The target was a cupin domain-containing protein from an unclassified member of the Acidobacteriota, possibly a single domain of a longer chain. The site lay across several β-strands and their neighbouring loops, and the binder was an antibody Fv.

Target sequence: MPGVKDASHLYEVERRAYHAERPGFRITELQISPAQTVPWHCHSNIQDTFYIIEGQLRLFLREPKEEVLLGPGDTYSVAPKRPHLVTNACNRSTTFLVLQGIGEYDYVPLVPEAH

Starting design: VH: QVQLQQSDAELVKPGASVKISCKASGYNFTNNDIHWVKQKPEQGLEWIGYIKPKNGATKYNEKFKGKATLTADKSSSTAYMQLNSLTSEDSAVYFCKMDAVGYWGQGTTLTVSS VL: DIVMTQSQKFMSTSLGNRVSVTCKASQNVYYSLAWFQQKPGQSPKTLIYSISFRDSGVPDRFTGSGSGTDFTLTINNVQSEDLAEYFCQQLLDIPYTFGGGTKLEIK

This is the structural model for those sequences.
């Protein structure tokens, strides 16, 4: 499964900030508009932990299938290798942290099951 | 495998209340929201609201505030919808479902007759 | 409330044909759009979520498309088991409203 180390060019966001980056661990803040998503992907080694600052996220997951609606203060953790899709679930920008670790970061794009 | 088992059909008189149950199995009940949907013959589907079993938080379609009350019992993995002050307009099939686009229960037919 | 309109209440087609069910939102709903199938006497079943992603077990002949306010569910190579009513639903803002439904008949 080929993953990339820097996914900043693979999808658009309104704003991205890095709050911490250490060997095996990072904290990224993302802000997405209602028209932006983080496409279907997984991470080979790290867990994602989402923390919502403002707005709402709807996560869709596979292996197993799951849907999660997250508002401010909510968290959700996605295990390594688990496919997930991040969508904005409200009519305004959604801002959230992604705590990533412990392990070497990558981003493995997945082929969407679209038309 | 995820399953939502709803209570049996109800025949009730106007003015009464009814409580429809939705028992979940095959997943951790507190991880996912339970939505409720009304379907009248030939009138399509109406979203009633959801409950978050994790903490009991609810959101309602304004049309159903005062009519419907959503609750959840974590110990039995069961969500409930109580419908109050029933009229013939409340006669419908009611569904629970896991999340916005997840699995659906089999439906509960409510008939309100004089 | 966001109004979801399915302008065709009934459609008829023949086996093997291609049919398109349309859905129009009263405002932009972005990716918060799903499609459901309800066969006679059954509960609805999810077909498509986030405009275009098929739910698990949904045949490839079902595809979703559209953006903004205009959305389409396309059924290629229509089969006899596709006799059903099809609903769109927006999931952007409560109340999460449904379209009025489109009944597909197969001749």

Numbering runs sequentially along each chain, without an antibody scheme. Binder residues are marked heavy or light, and all others belong to the target. At the start, the heavy chain met the strand carrying Glu67 and Leu69, while the light chain covered Pro34, Ala35 and Trp40. Both reached Phe60. Every structure and effect described here was computed, and none was confirmed by experiment. Each mutant was made from, and compared with, the best design so far, called the reference.

## Mutant 1: light S50F and light D55Q

Light Ser50 in CDR-L2 grazed Phe60, Leu85 and Thr87, and light Asp55 formed a salt bridge with Lys65. With both replaced, predicted affinity decreased sharply, and the antibody could not be placed with confidence. A phenyl ring may have crowded the site, and neutral glutamine could not keep the salt bridge, but the two effects were not separable.

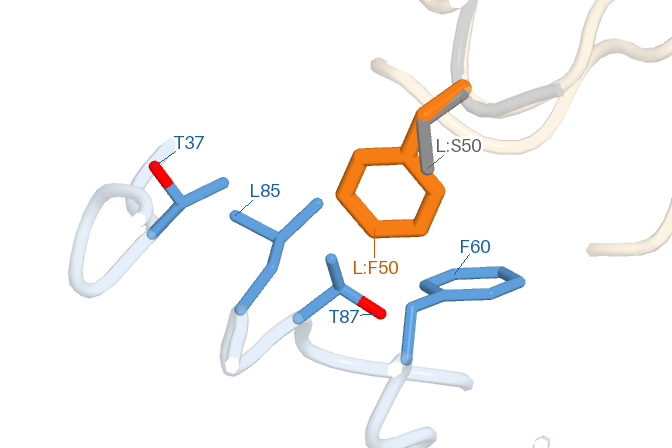
Light S50F is overlaid on the reference pose near target Phe60, Leu85 and Thr87, with the old side chain gray, the new one orange and target residues blue. These views use one predicted model apiece and draw its polar contacts as dashes; the text goes by what most predictions agree on, which may be fewer bonds.

## Mutant 2: heavy N32L and light Y30G

Heavy Asn32 in CDR-H1 hydrogen-bonded to the Glu67 backbone, while light Tyr30 in CDR-L1 rested against Pro34 and Ala35. The two changes brought a large decrease in predicted affinity, and no reliable pose emerged. Leucine's side chain cannot hydrogen-bond and glycine offers no ring for packing, so either loss could have been responsible.

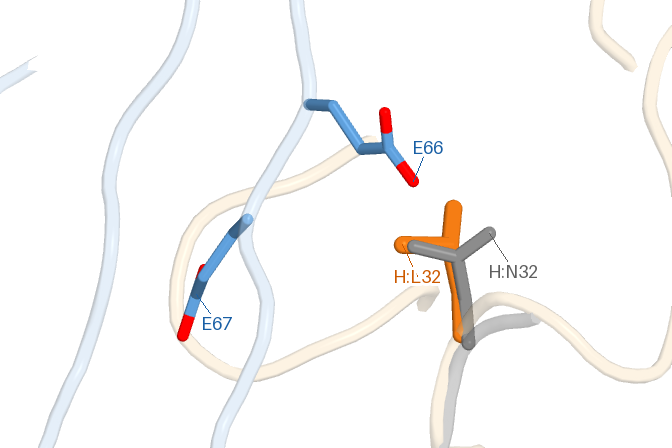
Heavy N32L is overlaid on the reference pose beside target Glu66 and Glu67.

## Mutant 3: heavy D33E

This change lengthened heavy Asp33, which only brushed Leu69. Predicted affinity was essentially unchanged, and the reference stood. The glutamate packed against Leu69 but also brought its negative charge near Glu67, so gain and repulsion may have cancelled.

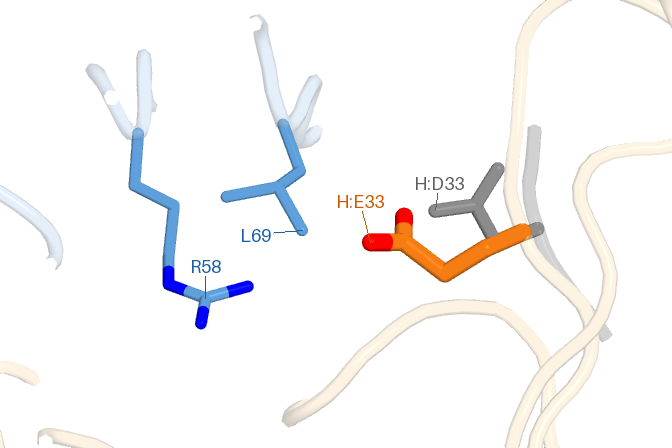
Heavy D33E is shown with target Arg58 and Leu69.

## Mutant 4: heavy V101R

Heavy Val101 in CDR-H3 leaned on Phe60 and hydrogen-bonded to Glu67 through its own backbone. Arginine decreased predicted affinity steeply and left the binding mode uncertain. A long, charged side chain probably fitted poorly where a compact hydrophobic one had met the aromatic ring.

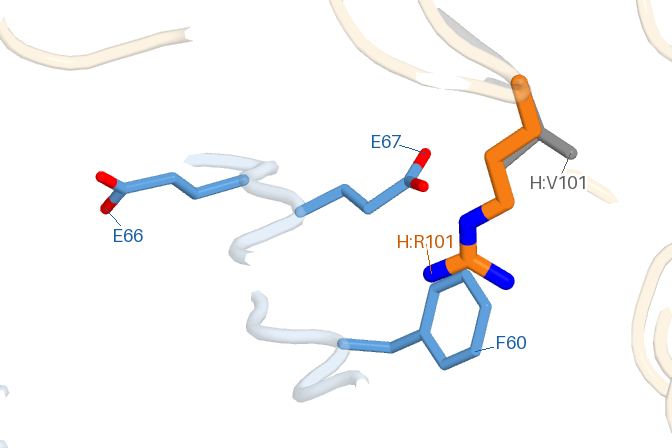
Heavy V101R is overlaid on the reference pose near target Phe60, Glu66 and Glu67.

## Mutant 5: heavy D99G and light F53D

Heavy Asp99 in CDR-H3 lay against Glu67, acid beside acid, and light Phe53 in CDR-L2 contacted Trp40, Leu85 and Glu113. Predicted affinity increased, and this double mutant became the reference.

Both new residues made only faint contact, heavy Gly99 with Glu67 and light Asp53 with Trp40 and Leu85. Relief of repulsion at heavy position 99 is a plausible reason, although heavy Asp33 now sat near Glu67 and neither change was tested alone.

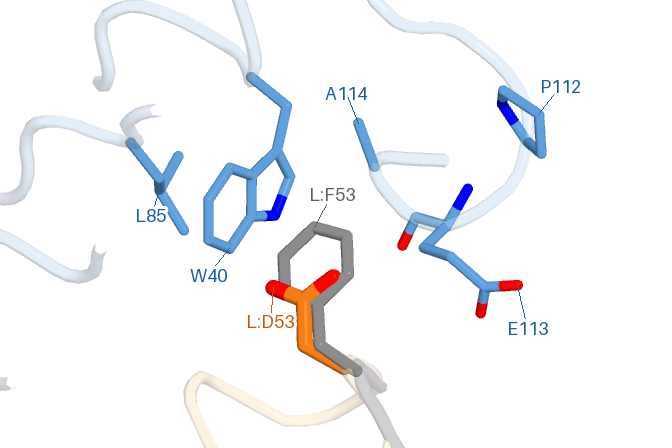
Light F53D is shown with target Trp40, Leu85 and Glu113.

## Mutant 6: heavy N32K

Lysine replaced heavy Asn32, the amide bonded to the Glu67 backbone. The result was a decrease in predicted affinity. The lysine packed against Glu66 and formed a salt bridge with it, but the backbone bond disappeared, as did the packing of heavy Asn31 on Tyr76 and heavy Tyr103 on Lys65. The new charge pair apparently did not repay the disturbed fit.

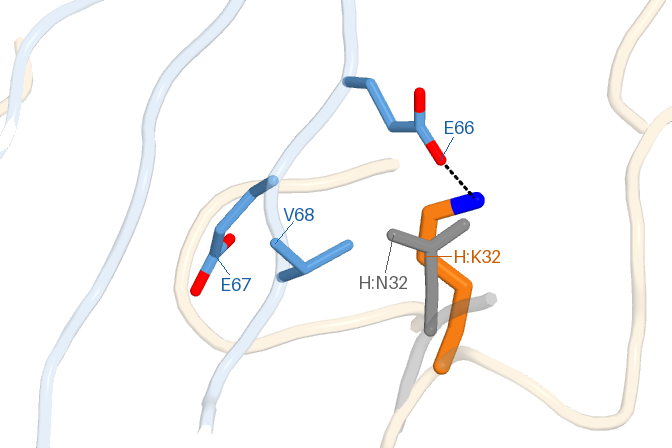
Heavy N32K is shown with target Glu66, Glu67 and Val68.

## Mutant 7: heavy G102T

Heavy Gly102 in CDR-H3 scarcely reached Lys65 and Glu67. Threonine increased predicted affinity and was carried forward. It packed against Lys65 and hydrogen-bonded to Glu67 through both backbone and side chain, while light Asp60 gained contact with His115. A small residue bearing a methyl and a hydroxyl probably suited this spot by filling space and giving the acid a partner.

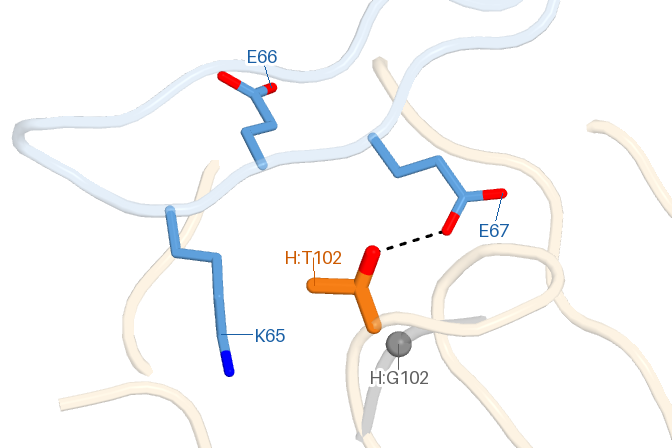
Heavy G102T is shown with target Lys65, Glu66 and Glu67.

## Mutant 8: heavy Y103R

The next residue in the loop, heavy Tyr103, lay along Lys65. Predicted affinity decreased greatly with arginine, and no trustworthy complex was obtained. An aromatic ring can cover lysine's hydrocarbon stem, whereas arginine presumably set one positive charge against another.

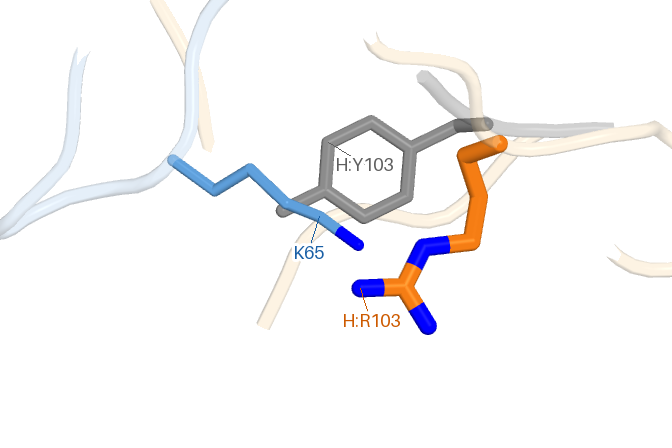
Heavy Y103R is overlaid on the reference pose beside target Lys65.

## Mutant 9: heavy T102D

Heavy Thr102 touched Lys65 and hydrogen-bonded to Glu67. With aspartate, predicted affinity held about level, so threonine stayed. The aspartate kept the packing, formed a salt bridge with Lys65 and bonded to the Glu67 backbone, but it also approached the Glu67 carboxylate. Attraction to one neighbour probably offset repulsion from the other.

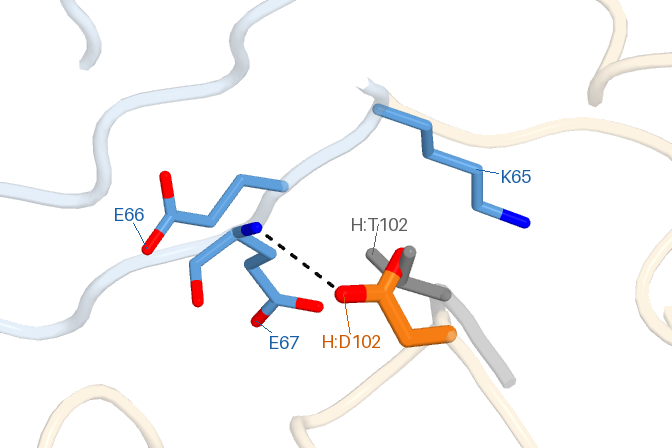
Heavy T102D is shown with target Lys65, Glu66 and Glu67.

## Mutant 10: heavy K52R and heavy T102D

Heavy Lys52 in CDR-H2 packed against Leu69, bonded to its backbone and paired with Asp74, while heavy Thr102 engaged Lys65 and Glu67. Changing both decreased predicted affinity.

Heavy Arg52 kept the polar contacts, but neither it nor heavy Asp33 packed on Leu69 any longer, and heavy Asp102 sat near Glu67 without its bridge to Lys65. Since heavy T102D alone had made little difference, the arginine was the likely burden, at least in this combination.

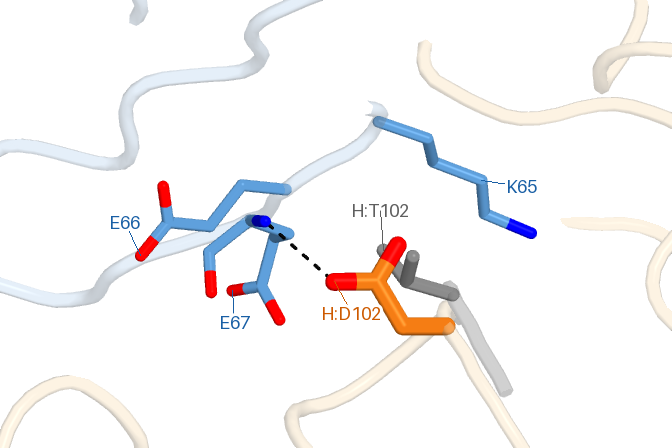
Heavy T102D in the double mutant is shown with target Lys65, Glu66 and Glu67.

## Mutant 11: light R54E

Light Arg54 in CDR-L2 hydrogen-bonded to the backbone of Ala114, near the target's C-terminus. Reversing the charge left predicted affinity much as it was, and the change was not kept. The glutamate merely skimmed Arg62, Glu113 and Ala114, and light Asp60 lost His115. Contacts with this tail thus seemed to contribute little.

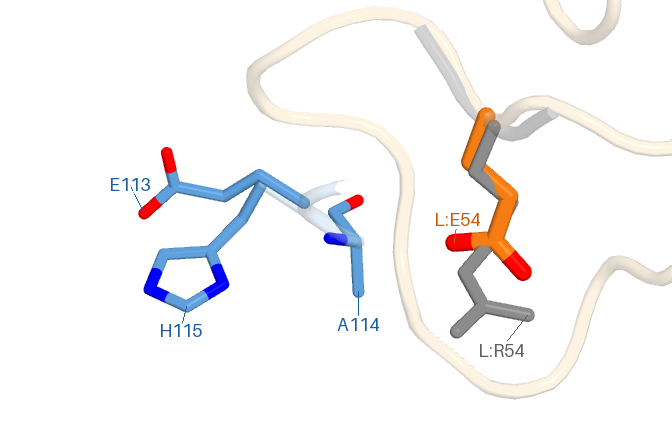
Light R54E is shown with target Glu113, Ala114 and His115.

## Mutant 12: heavy N31F and light Y96S

Heavy Asn31 in CDR-H1 sat against Tyr76, and light Tyr96 in CDR-L3 lightly touched Arg58. A large decrease in predicted affinity followed, and the antibody shifted on the target. Heavy Phe31 met Gln47, light Ser96 had no consistent partner, and heavy Asn32 and heavy Asp33 lost their holds on Glu67 and Leu69, respectively. Added bulk in one loop or lost support in the other might have caused the move.

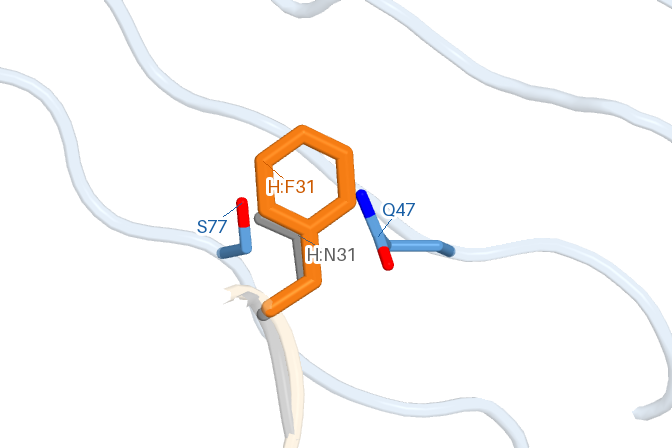
Heavy N31F is shown near target Gln47 and Ser77, with the reference binder overlaid on the new pose.

## Mutant 13: heavy G99R

Heavy Gly99 made only marginal contact with Glu67. When it became arginine, predicted affinity decreased steeply and no dependable pose was found. Although an opposite charge might seem attractive beside Glu67, there was probably too little room for it, or the loop needed a conformation that arginine disfavored.

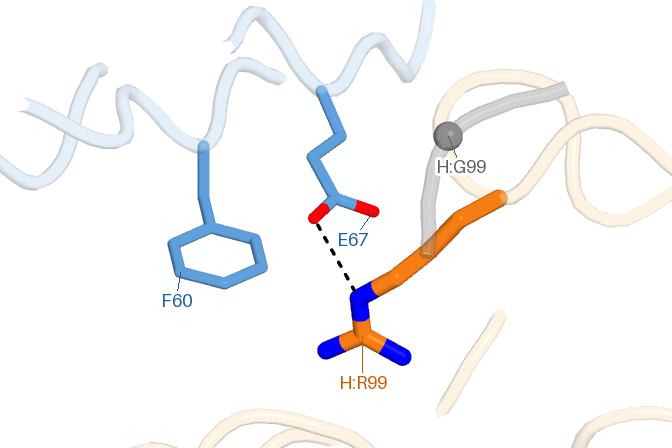
Heavy G99R is shown with target Phe60 and Glu67.

## Mutant 14: heavy D33N and light Y30V

Heavy Asp33 rested on Leu69 close to the like charge of Glu67, and light Tyr30 covered Pro34 and Ala35. Together the changes decreased predicted affinity by a wide margin.

Light Val30 retained both partners, but heavy Asn33 hardly reached Leu69. Heavy Lys52 also lost Leu69, and heavy Thr102 lost its backbone bond to Glu67. A looser grip on this strand may have outweighed any relief of repulsion, though the loss of the light chain's aromatic ring could also have mattered.

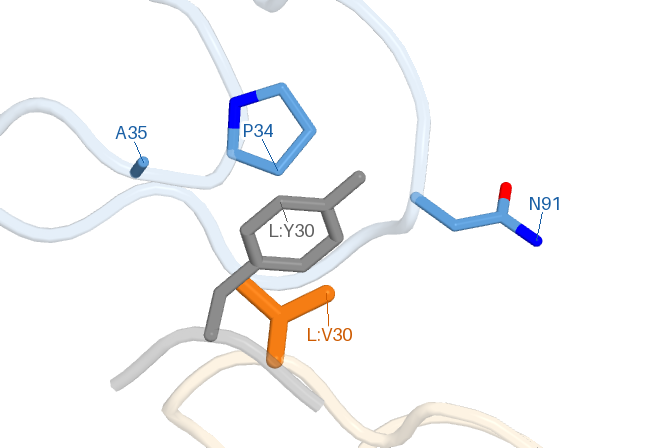
Light Y30V is shown with target Pro34, Ala35 and Asn91.

## Mutant 15: light S32R and light S50T

Both serines made only glancing contacts, light Ser32 in CDR-L1 with Arg58 and Asn88, and light Ser50 with Phe60, Leu85 and Thr87. Predicted affinity increased, making this mutant the reference.

Light Arg32 hydrogen-bonded to the backbones of Asn88, Ala89 and Cys90 and packed against the latter two, while light Thr50 remained loosely engaged. Heavy Tyr27 gained contacts with Glu66 and Glu67, and heavy Asp33 formed a salt bridge with Arg58, although hydrogen bonds from heavy Asn32 to Glu66, heavy Lys52 to Leu69 and light Leu91 to Arg58 were lost. Arginine's reach and hydrogen-bond donors suit exposed carbonyls and may explain the gain, but a contribution from the threonine could not be excluded.

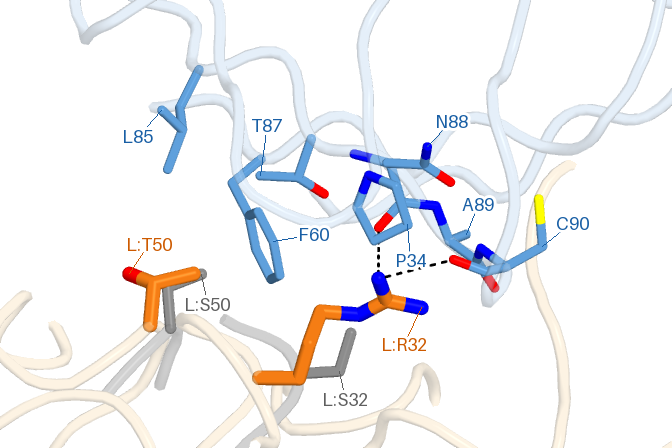
Light S32R and light S50T are shown with target Phe60, Leu85, Thr87, Asn88, Ala89 and Cys90.

## Mutant 16: light L92N

Light Leu92 in CDR-L3 packed against Asn91. There was no appreciable change in predicted affinity with asparagine, and leucine was retained. Contact with Asn91 faded, and light Arg32 traded its bonds to Ala89 and Cys90 for contacts with Pro34. This part of the interface appeared to tolerate more than one arrangement.

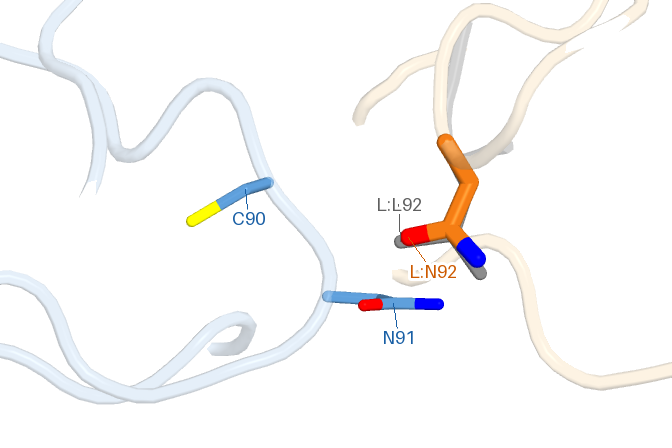
Light L92N is shown with target Cys90 and Asn91.

## Mutant 17: heavy V101R and heavy T102R

Heavy Val101 lay on Phe60 and heavy Thr102 on Lys65, and both hydrogen-bonded to Glu67. The adjacent arginines decreased predicted affinity sharply, leaving no confidently placed complex. Heavy V101R had done the same alone in an earlier reference and may have been sufficient here, so the effect of heavy T102R remained unknown.

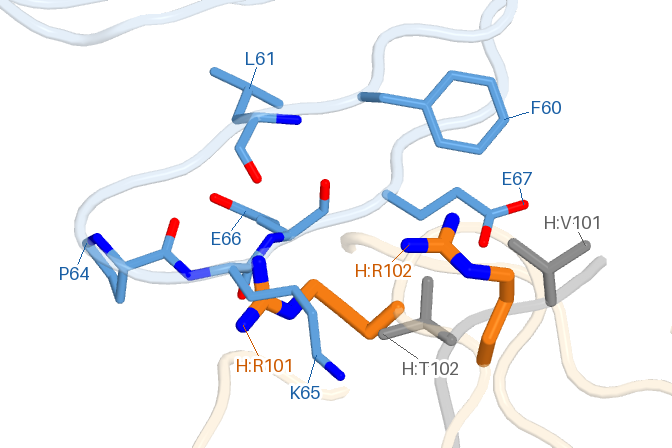
Heavy V101R and heavy T102R are overlaid on the reference pose near target Phe60, Lys65 and Glu67.

## The resulting design and its lessons

The best design was mutant 15, which carried heavy D99G and G102T together with light S32R, S50T and F53D. Its predicted affinity had increased greatly over the start, and its interface was modelled with confidence.

Final design: VH: QVQLQQSDAELVKPGASVKISCKASGYNFTNNDIHWVKQKPEQGLEWIGYIKPKNGATKYNEKFKGKATLTADKSSSTAYMQLNSLTSEDSAVYFCKMGAVTYWGQGTTLTVSS VL: DIVMTQSQKFMSTSLGNRVSVTCKASQNVYYRLAWFQQKPGQSPKTLIYTISDRDSGVPDRFTGSGSGTDFTLTINNVQSEDLAEYFCQQLLDIPYTFGGGTKLEIK

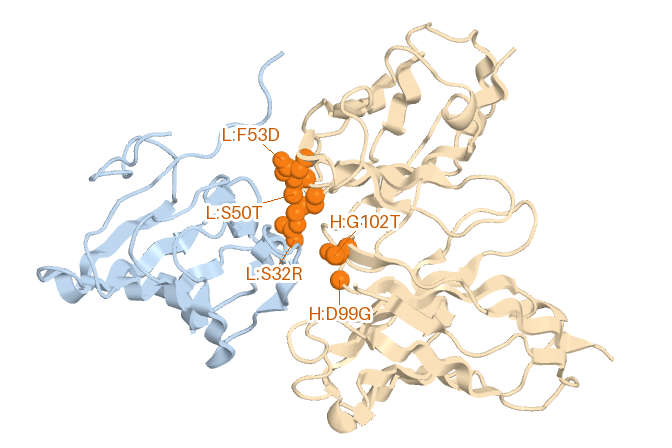
The final complex is shown with the target pale blue, the binder pale orange and the side chains that differ from the start as orange spheres.

The predictions favored a close fit of CDR-H3 against target Phe60, Lys65 and Glu67. That meant glycine at heavy 99, backbone hydrogen bonds from heavy 100 to 102, a compact hydrophobic residue at heavy 101, a small polar one at heavy 102 and an aromatic ring at heavy 103. Along the same strand, the preferred design kept an amide at heavy 32 for the Glu67 backbone, an acid at heavy 33 by Arg58, and lysine at heavy 52 for Leu69 and Asp74.

On the light chain, the favored combination had tyrosine at 30 over Pro34 and Ala35, arginine at 32 along the backbone from Asn88 to Cys90, a small residue at 50, and aspartates at 53 and 55 meeting Trp40 and Lys65. These preferences came from paired changes and were individually less certain. Light 54 and light 92 each tolerated the one substitution tried.

The predictions argued against arginine at heavy 99, 101 or 103, despite the nearby target acids, and against giving up a backbone hydrogen bond merely to gain a salt bridge. They favored side chains that fitted the available space and preserved the hold on the Glu67 strand.